# Nanobody mutants against a CopG family transcriptional regulator

The target is a CopG family transcriptional regulator from Pseudonocardiaceae.

Target sequence: METGAEIQREVLAEVEGRRDHRRIRAMLERWQEQGVPAERLVDELTDLMLDLRAQNRADDEDAVAEVLDLLTGW

Starting nanobody sequence: AVQLQASGGGFVQPGGSLRLSCAASGFTFYLYNMGWFRQAPGKEREFVSYIGLNGRRTYYEDSVKGRFTISRDNSKNTVYLQMNSLRAEDTATYYCAARSVYNLDLDNYDYWGQGTQVTVSS

The two are predicted to dock like this:
């Protein structure tokens, strides 16, 4: 089972890299298929977003917010 | 105290335009998805539009697509609804609402504004 640190590391690596929405969606779908609760993913991504905000990494924060939108949006 | 203050409504002729604003305070705005809803007298409140945290993901009820545009400015804690090509059936009280990223119930918004009246007379 993926830890919170592993979830955040994988998301951050993708956000810092190519920001390929297909890869990000596949990553989220893999975790959900492995049984990671949506609430857990939201918690980890929100913590990551707040950490990036505290570091003044606005572009990276914005990219994580988009990943959160895929989980919590319409 | 949480406040969602909607404004910008009014009377307008069919085909006209209005821009609604909803100023938020008392909560961490950038952690909330925002929506607009409307309710005409004697009808149930209905979904109009939705916008995600950074403003890039938007959704619209079919009857308003192409005419209404939702946007947000996180530096001003404000969400907007630009309404073009207004029709008589758009007449309603328009409400803004906020849903925390932690609230995964898409039908249950955490905070609601008092609404602003839009009247399209023909």
């Amino acid at each position: 089972m993926e830890t919170g640190a592993e979830i955040q590391r994988e998301v951050l690596a993708e956000v810092e890299g190519r920001r390929d929405h297909r890869r990000i969606r596949a990553m989220l779908e893999r975790w959900q298929e492995q049984g990671v609760p949506a609430e857990r993913l939201v918690d980890e991504l929100t913590d990551l977003m707040l950490d990036l905000r505290a570091q003044n990494r606005a572009d990276d924060e914005d990219a994580v917010a988009e990943v959160l939108d895929l989980l919590t949006g319409w | 105290a949480v406040q969602l203050q909607a404004s910008g409504g009014g009377f307008v002729q069919p085909g006209g335009s209005l821009r609604l604003s909803c100023a938020a305070s008392g909560f961490t705005f950038y952690l909330y998805n925002m929506g607009w809803f409307r309710q005409a007298p004697g009808k149930e409140r209905e979904f109009v539009s939705y916008i995600g945290l950074n403003g890039r993901r938007t959704y619209y009820e079919d009857s308003v697509k192409g005419r209404f545009t939702i946007s947000r400015d996180n530096s001003k804690n404000t969400v907007y609804l630009q309404m073009n090509s207004l029709r008589a059936e758009d007449t309603a009280t328009y409400y803004c609402a906020a849903r925390s990223v932690y609230n995964l119930d898409l039908d249950n918004y955490d905070y609601w504004g008092q609404g602003t009246q839009v009247t399209v007379s023909s």

All structures and binding outcomes here are computed predictions, and none comes from an experiment.

## The binder loops and the target helices

The first mutant has methionine in place of Tyr30 in CDR1 and histidine in place of Leu53 in CDR2, numbering the nanobody sequentially. Tyr30 rests against target Met49, Leu50 and Arg53, while Leu53 contacts target Ala65, Leu68 and Asp69. The pair is worth a look, because it severely impairs predicted binding. No reliable bound structure emerges. Histidine may suit the partly hydrophobic site of Leu53 poorly, but the two effects cannot be separated.

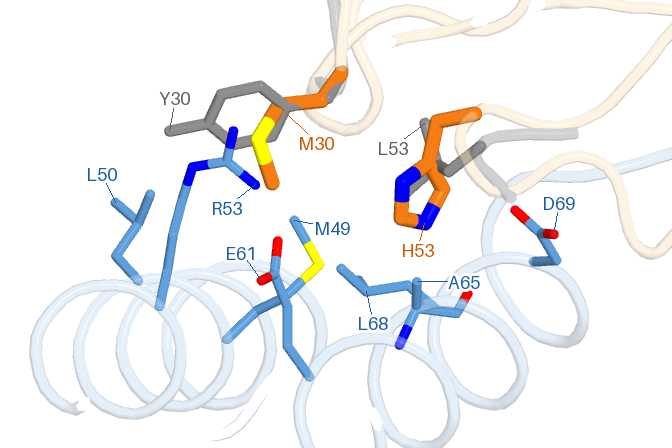
Methionine in place of Tyr30 and histidine in place of Leu53, overlaid on the earlier design's pose, with old side chains gray, new ones orange and target residues, including Met49, Arg53 and Leu68, blue. Only one of the repeated predictions is pictured each time, with dashes for its possible hydrogen bonds; the discussion ignores those that don't recur across predictions.

The binder is next altered by arginine in place of Tyr59 in CDR2 and isoleucine in place of Leu104 in CDR3. Tyr59 lies against target Trp74, and Leu104 against target Ala38 and Glu39. The predicted grip is loosened, and the binder's placement becomes uncertain. Lost aromatic packing or an awkwardly branched isoleucine could be responsible.

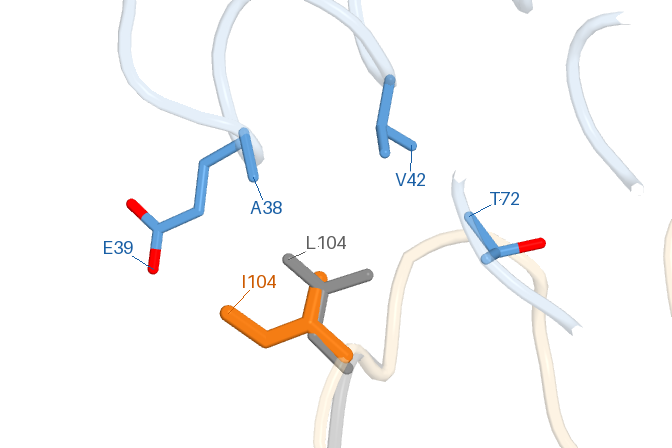
Isoleucine in place of Leu104, with target Ala38, Glu39 and Val42.

Aspartate in place of Tyr30 comes with glutamine in place of Arg99 in CDR3. The tyrosine covers target Met49, Leu50 and Arg53, and the arginine hydrogen-bonds to the backbone of target Thr72. The combination is a large loss for predicted binding and yields no dependable complex. A charge beside hydrophobic residues may be costly, as may shortening the side chain that reaches Thr72.

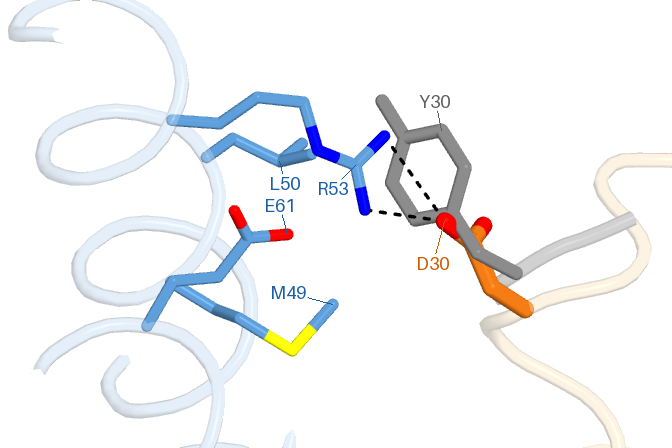
Aspartate in place of Tyr30, with target Met49, Leu50 and Arg53.

Serine in place of Tyr30 changes the same CDR1 contact, now alongside glutamine in place of Arg57 in CDR2. Arg57 touches target Asp69 and sits near the positive charge of target Arg25. This mutant merits attention, because it improves predicted binding, and it becomes the parent sequence. Ser30 hydrogen-bonds to target Arg53, and Gln57 keeps the Asp69 contact. Relief of charge repulsion is a plausible cause, although neither mutation is tested alone here.

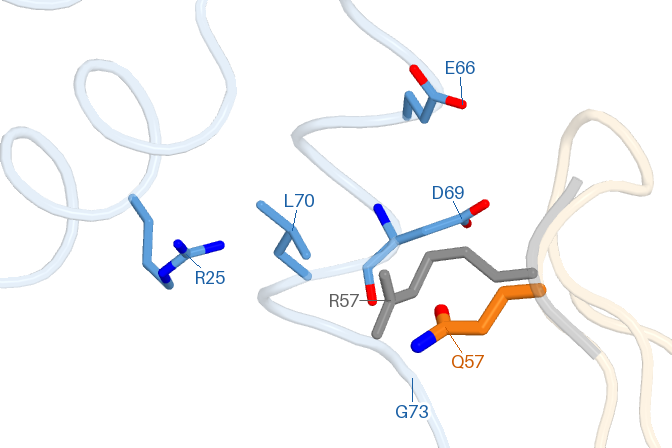
Glutamine in place of Arg57, with target Arg25 and Asp69.

## CDR3 and the surface around target Val42

The binder is altered by tyrosine in place of Leu104, which in the parent sequence touches target Ala38, Glu39 and Val42. Its modelled hold on the target is thereby weakened. Tyr104 still meets Glu39 and Val42 and adds a hydrogen bond to the Glu39 backbone, but it leaves Ala38. The smaller leucine probably fits this helical surface better.

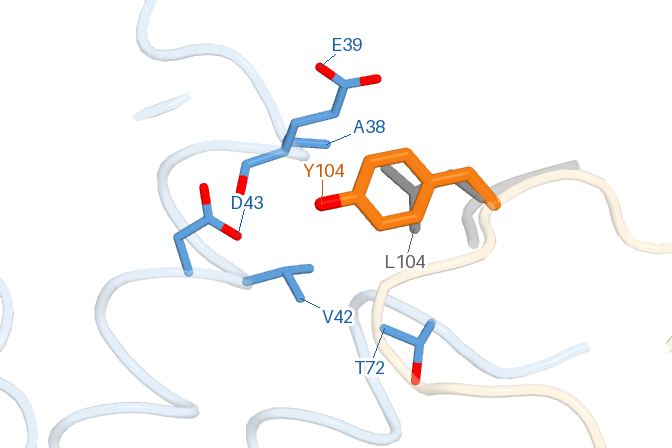
Tyrosine in place of Leu104, with target Ala38, Glu39 and Val42.

Histidine in place of Val101 is paired with asparagine in place of Leu106, both in CDR3. Val101 contacts target Val42, whereas Leu106 only grazes target Thr72, Gly73 and Trp74. The result is a large loss for computed binding. Yet His101 reaches target Val42, Thr46 and Leu68, hydrogen-bonding to Thr46, and Asn106 meets Trp74. These added contacts do not explain the loss, though burying polar groups may cost more than it returns.

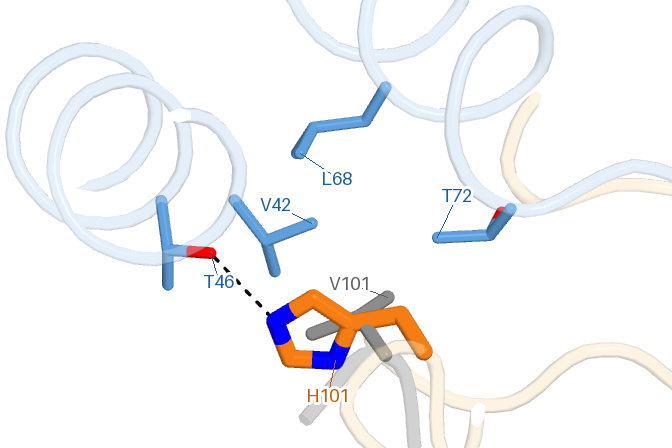
Histidine in place of Val101, with target Val42, Thr46 and Leu68.

## The target's acidic helix and terminal loop

Arginine in place of Asn54 changes a CDR2 residue that touches target Asp62 and hydrogen-bonds to its backbone. The mutation is of interest, because it impairs predicted binding. Arg54 stays against Asp62 but loses the hydrogen bond and forms no salt bridge. Even on an acidic surface, arginine may be too long for this position.

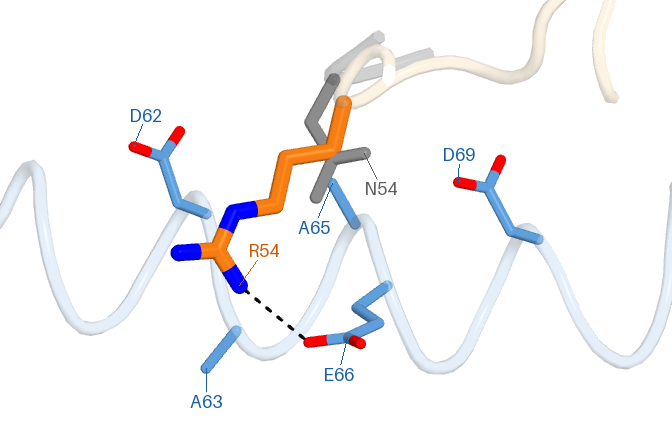
Arginine in place of Asn54, with target Asp62, Ala65 and Glu66.

The binder next receives tryptophan in place of Thr28 in CDR1 and aspartate in place of Leu106. Both original residues make only light contact, Thr28 with target Arg53 and Leu106 with the target's terminal loop, Thr72 to Trp74. The predicted grip is greatly loosened, with no trustworthy bound arrangement. Aspartate may be repelled by the loop's carbonyl oxygens, or the bulky tryptophan may not fit.

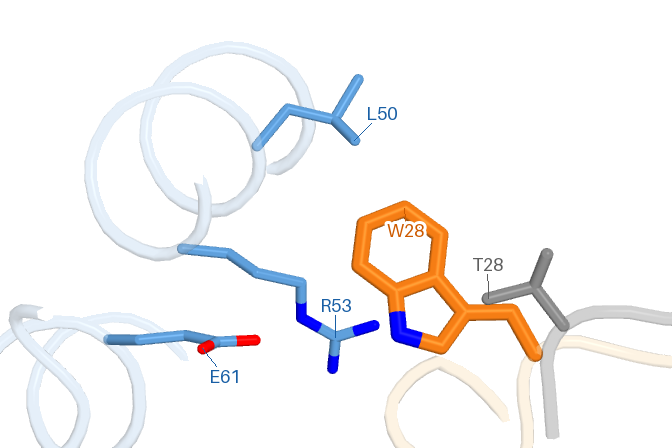
Tryptophan in place of Thr28, with target Leu50, Arg53 and Glu61.

Tyrosine in place of Ser30 is combined with arginine in place of Leu106. Ser30 hydrogen-bonds to target Arg53, and Leu106 skims the terminal loop. The pair is a gain for predicted binding and is carried forward. Tyr30 also bonds to Arg53 and adds contact with target Leu50. Arg106 lies along target Gly73 and Trp74 and hydrogen-bonds to the backbone of both and of target Leu71. A long hydrogen-bond donor likely suits this exposed backbone. Elsewhere, binder Arg56 loses a salt bridge to target Asp62.

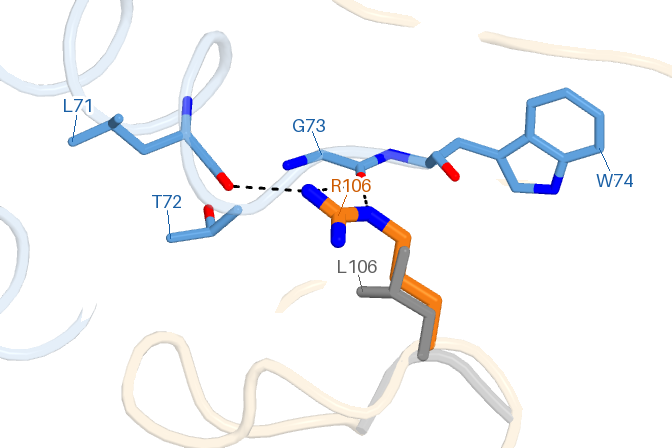
Arginine in place of Leu106, with target Leu71, Thr72, Gly73 and Trp74.

Serine in place of Asn54 shortens a residue that now touches target Ala65 and still bonds to the backbone of target Asp62. The mutation is worth a look, because it improves predicted binding, and it joins the parent sequence. Ser54 nestles against target Ala65 and Glu66 and makes backbone and side-chain hydrogen bonds to target Asp69. Binder Arg56 also regains its salt bridge to Asp62. The small side chain probably lets CDR2 settle better against the helix.

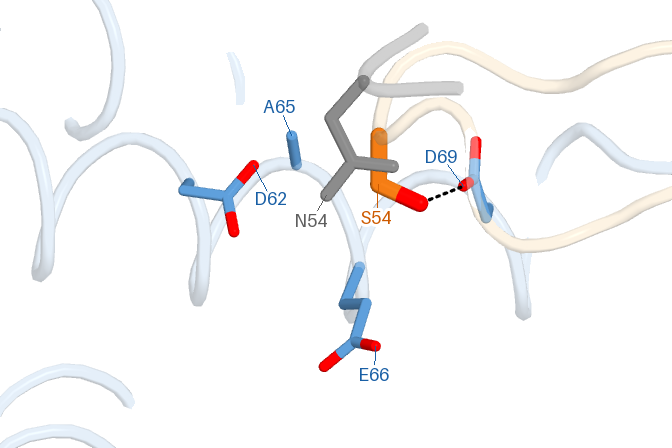
Serine in place of Asn54, with target Asp62, Ala65, Glu66 and Asp69.

The binder is altered by asparagine in place of Gln57, which touches target Asp69 and hydrogen-bonds to its backbone. Its computed grip stays about as it was, and the parent sequence keeps glutamine. Asn57 makes the same interactions, suggesting that either neutral amide serves.

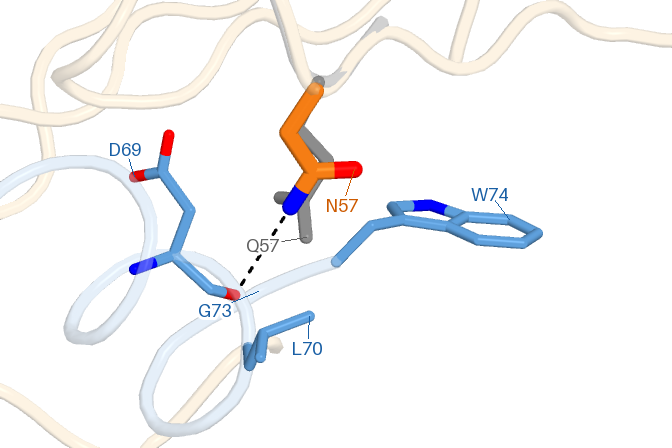
Asparagine in place of Gln57, with target Asp69, Leu70 and Gly73.

Lysine in place of Asn33 in CDR1 accompanies serine in place of Arg56 in CDR2. Asn33 scarcely reaches target Asp69 and Thr72, while Arg56 forms salt bridges with target Asp62 and Glu66. Together the mutations are a loss for predicted binding. Lys33 hydrogen-bonds to target Thr72 and Gly73, and Ser56 to Glu66, but the salt bridges disappear, as does the bond from binder Arg99 to Thr72. The new bonds apparently do not compensate.

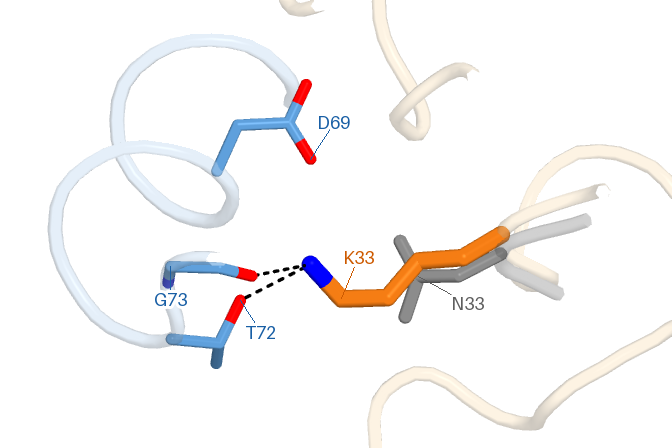
Lysine in place of Asn33, with target Asp69, Thr72 and Gly73.

## Contacts across the target's helical face

Tyrosine in place of Ser54 comes with threonine in place of Val101. Ser54 engages target Ala65, Glu66 and Asp69, and Val101 now rests on target Leu68 and Thr72. The mutant merits attention, because it severely impairs modelled binding. Tyr54 gives up Asp69 and bonds instead to target Arg53 and Glu61, while Thr101 makes only glancing contact. Crowding at position 54 and weaker hydrophobic packing at 101 may both contribute.

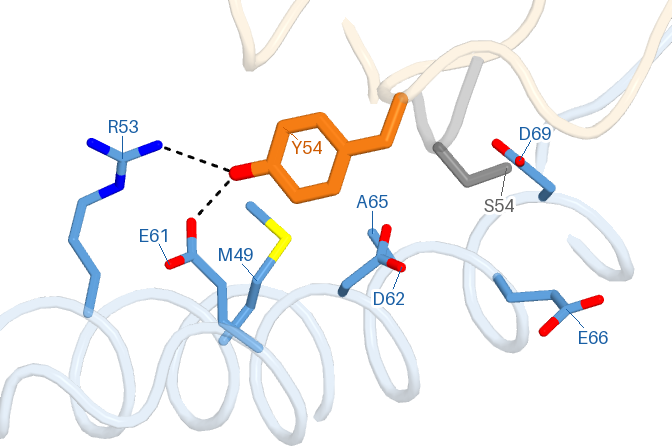
Tyrosine in place of Ser54, with target Arg53, Glu61, Ala65 and Asp69.

The binder next takes phenylalanine in place of Tyr102, a CDR3 residue lying against target Thr46. Its predicted hold is essentially unchanged, and the mutation is not carried forward. Phe102 contacts both Thr46 and target Val42, so the ring appears sufficient without its hydroxyl.

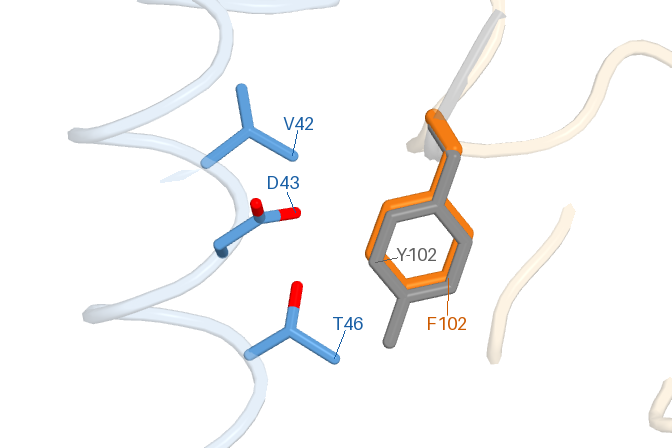
Phenylalanine in place of Tyr102, with target Val42, Asp43 and Thr46.

Serine in place of Tyr30 is paired with phenylalanine in place of Gln57. Tyr30 covers target Met49, Leu50 and Arg53, and Gln57 bonds to the backbone of target Asp69. The pair is a loss for predicted binding. Ser30 retains only a hydrogen bond to Arg53. Phe57 touches target His21, Glu66, Asp69 and Leu70 but loses the backbone bond, and its nonpolar ring may be poorly matched to these largely polar neighbours.

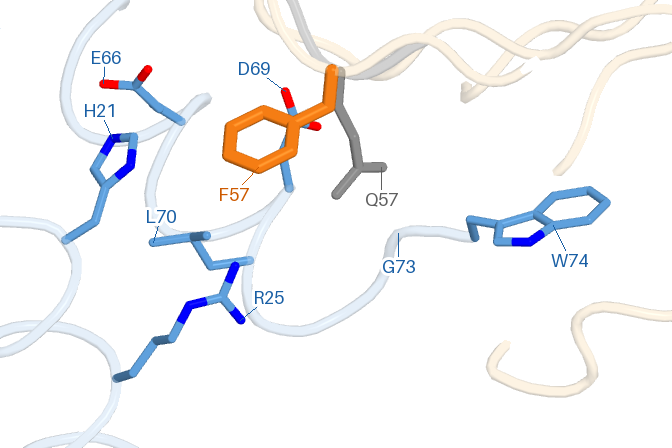
Phenylalanine in place of Gln57, with target His21, Glu66, Asp69 and Leu70.

Glutamine in place of Ser54 and tyrosine in place of Arg56 both alter CDR2. The serine hydrogen-bonds to target Asp69, and the arginine pairs with target Asp62 and Glu66. The combination is of interest, because it sharply impairs computed binding. Gln54 touches only target Ala65 and Tyr56 only Glu66, while binder Val101 leaves target Leu68 and Thr72. Losing the hydrogen bonds and salt bridges together probably explains the decline.

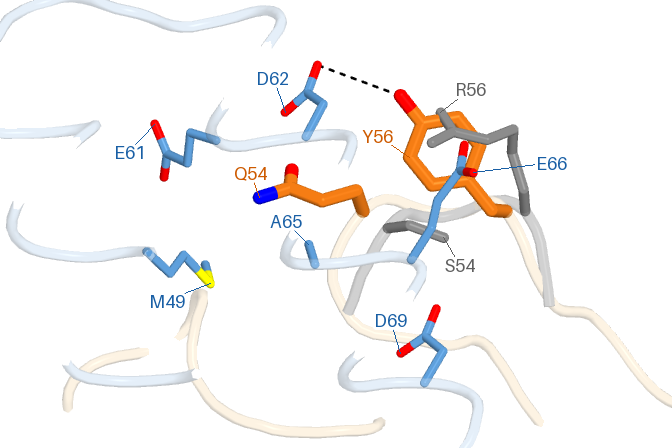
Glutamine in place of Ser54 and tyrosine in place of Arg56, with target Asp62, Ala65, Glu66 and Asp69.

The binder is altered solely by serine in place of Tyr30, removing the ring that lies on target Met49, Leu50 and Arg53. Its predicted grip remains about the same, and the parent sequence keeps tyrosine. Ser30 preserves the hydrogen bond to Arg53, so the ring's packing seems dispensable. By inference, the earlier mutants that exchange serine and tyrosine here owe their outcomes mainly to the partner mutations: gains from Gln57 and Arg106, and a loss from Phe57.

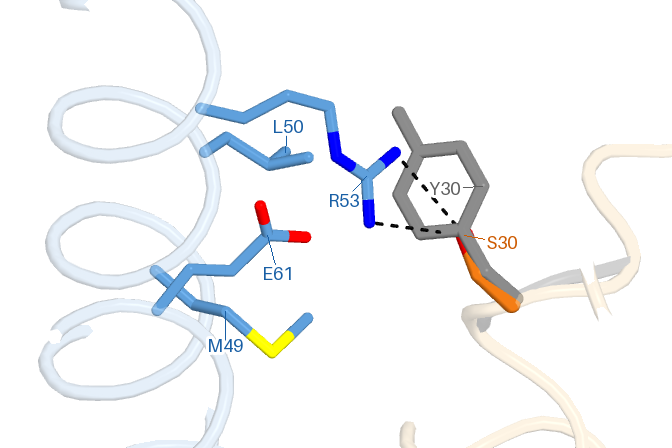
Serine in place of Tyr30, with target Met49, Leu50 and Arg53.

## The interface as a whole

The best design carries serine in place of Asn54, glutamine in place of Arg57 and arginine in place of Leu106. It is predicted to bind far better than the starting nanobody, and its interface is modelled with confidence.

Final sequence: AVQLQASGGGFVQPGGSLRLSCAASGFTFYLYNMGWFRQAPGKEREFVSYIGLSGRQTYYEDSVKGRFTISRDNSKNTVYLQMNSLRAEDTATYYCAARSVYNLDRDNYDYWGQGTQVTVSS

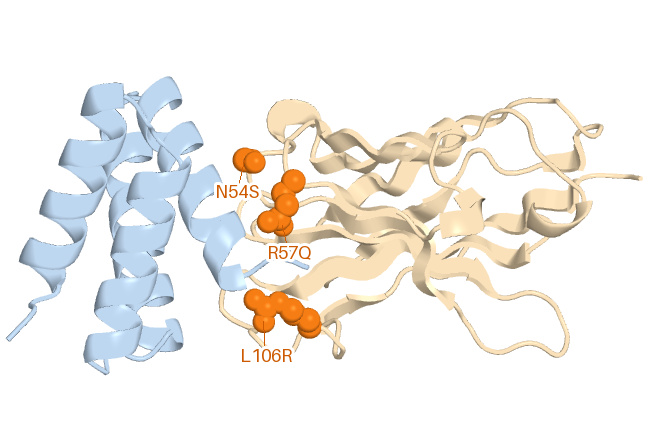
The whole final complex, with the target pale blue, the binder pale orange and the side chains that differ from the start as orange spheres.

The predictions favor a binder that holds the target's acidic helix with CDR2 and its terminal loop with CDR3. In CDR2 they favor a small hydrogen-bonding residue at 54 for target Asp69, arginine at 56 for target Asp62 and Glu66, and a neutral amide at 57, near target Arg25. In CDR3, arginines at 99 and 106 bond to the loop's backbone.

Nonpolar packing completes the modelled interface. Binder Leu53, Val101 and Leu104 supply compact hydrophobic side chains, and binder Phe47, Tyr50 and Tyr59 surround target Trp74, although of these only Leu104 is varied alone. Position 30 accepts tyrosine or serine, and 102 tyrosine or phenylalanine.

The predictions disfavor long side chains at 54, tyrosine at 104 and, by inference, arginine or phenylalanine at 57. On the weaker evidence of paired mutations, they also argue against polar residues at 53 or 101, aspartate at 30 or 106, and removing the positive charge at 56.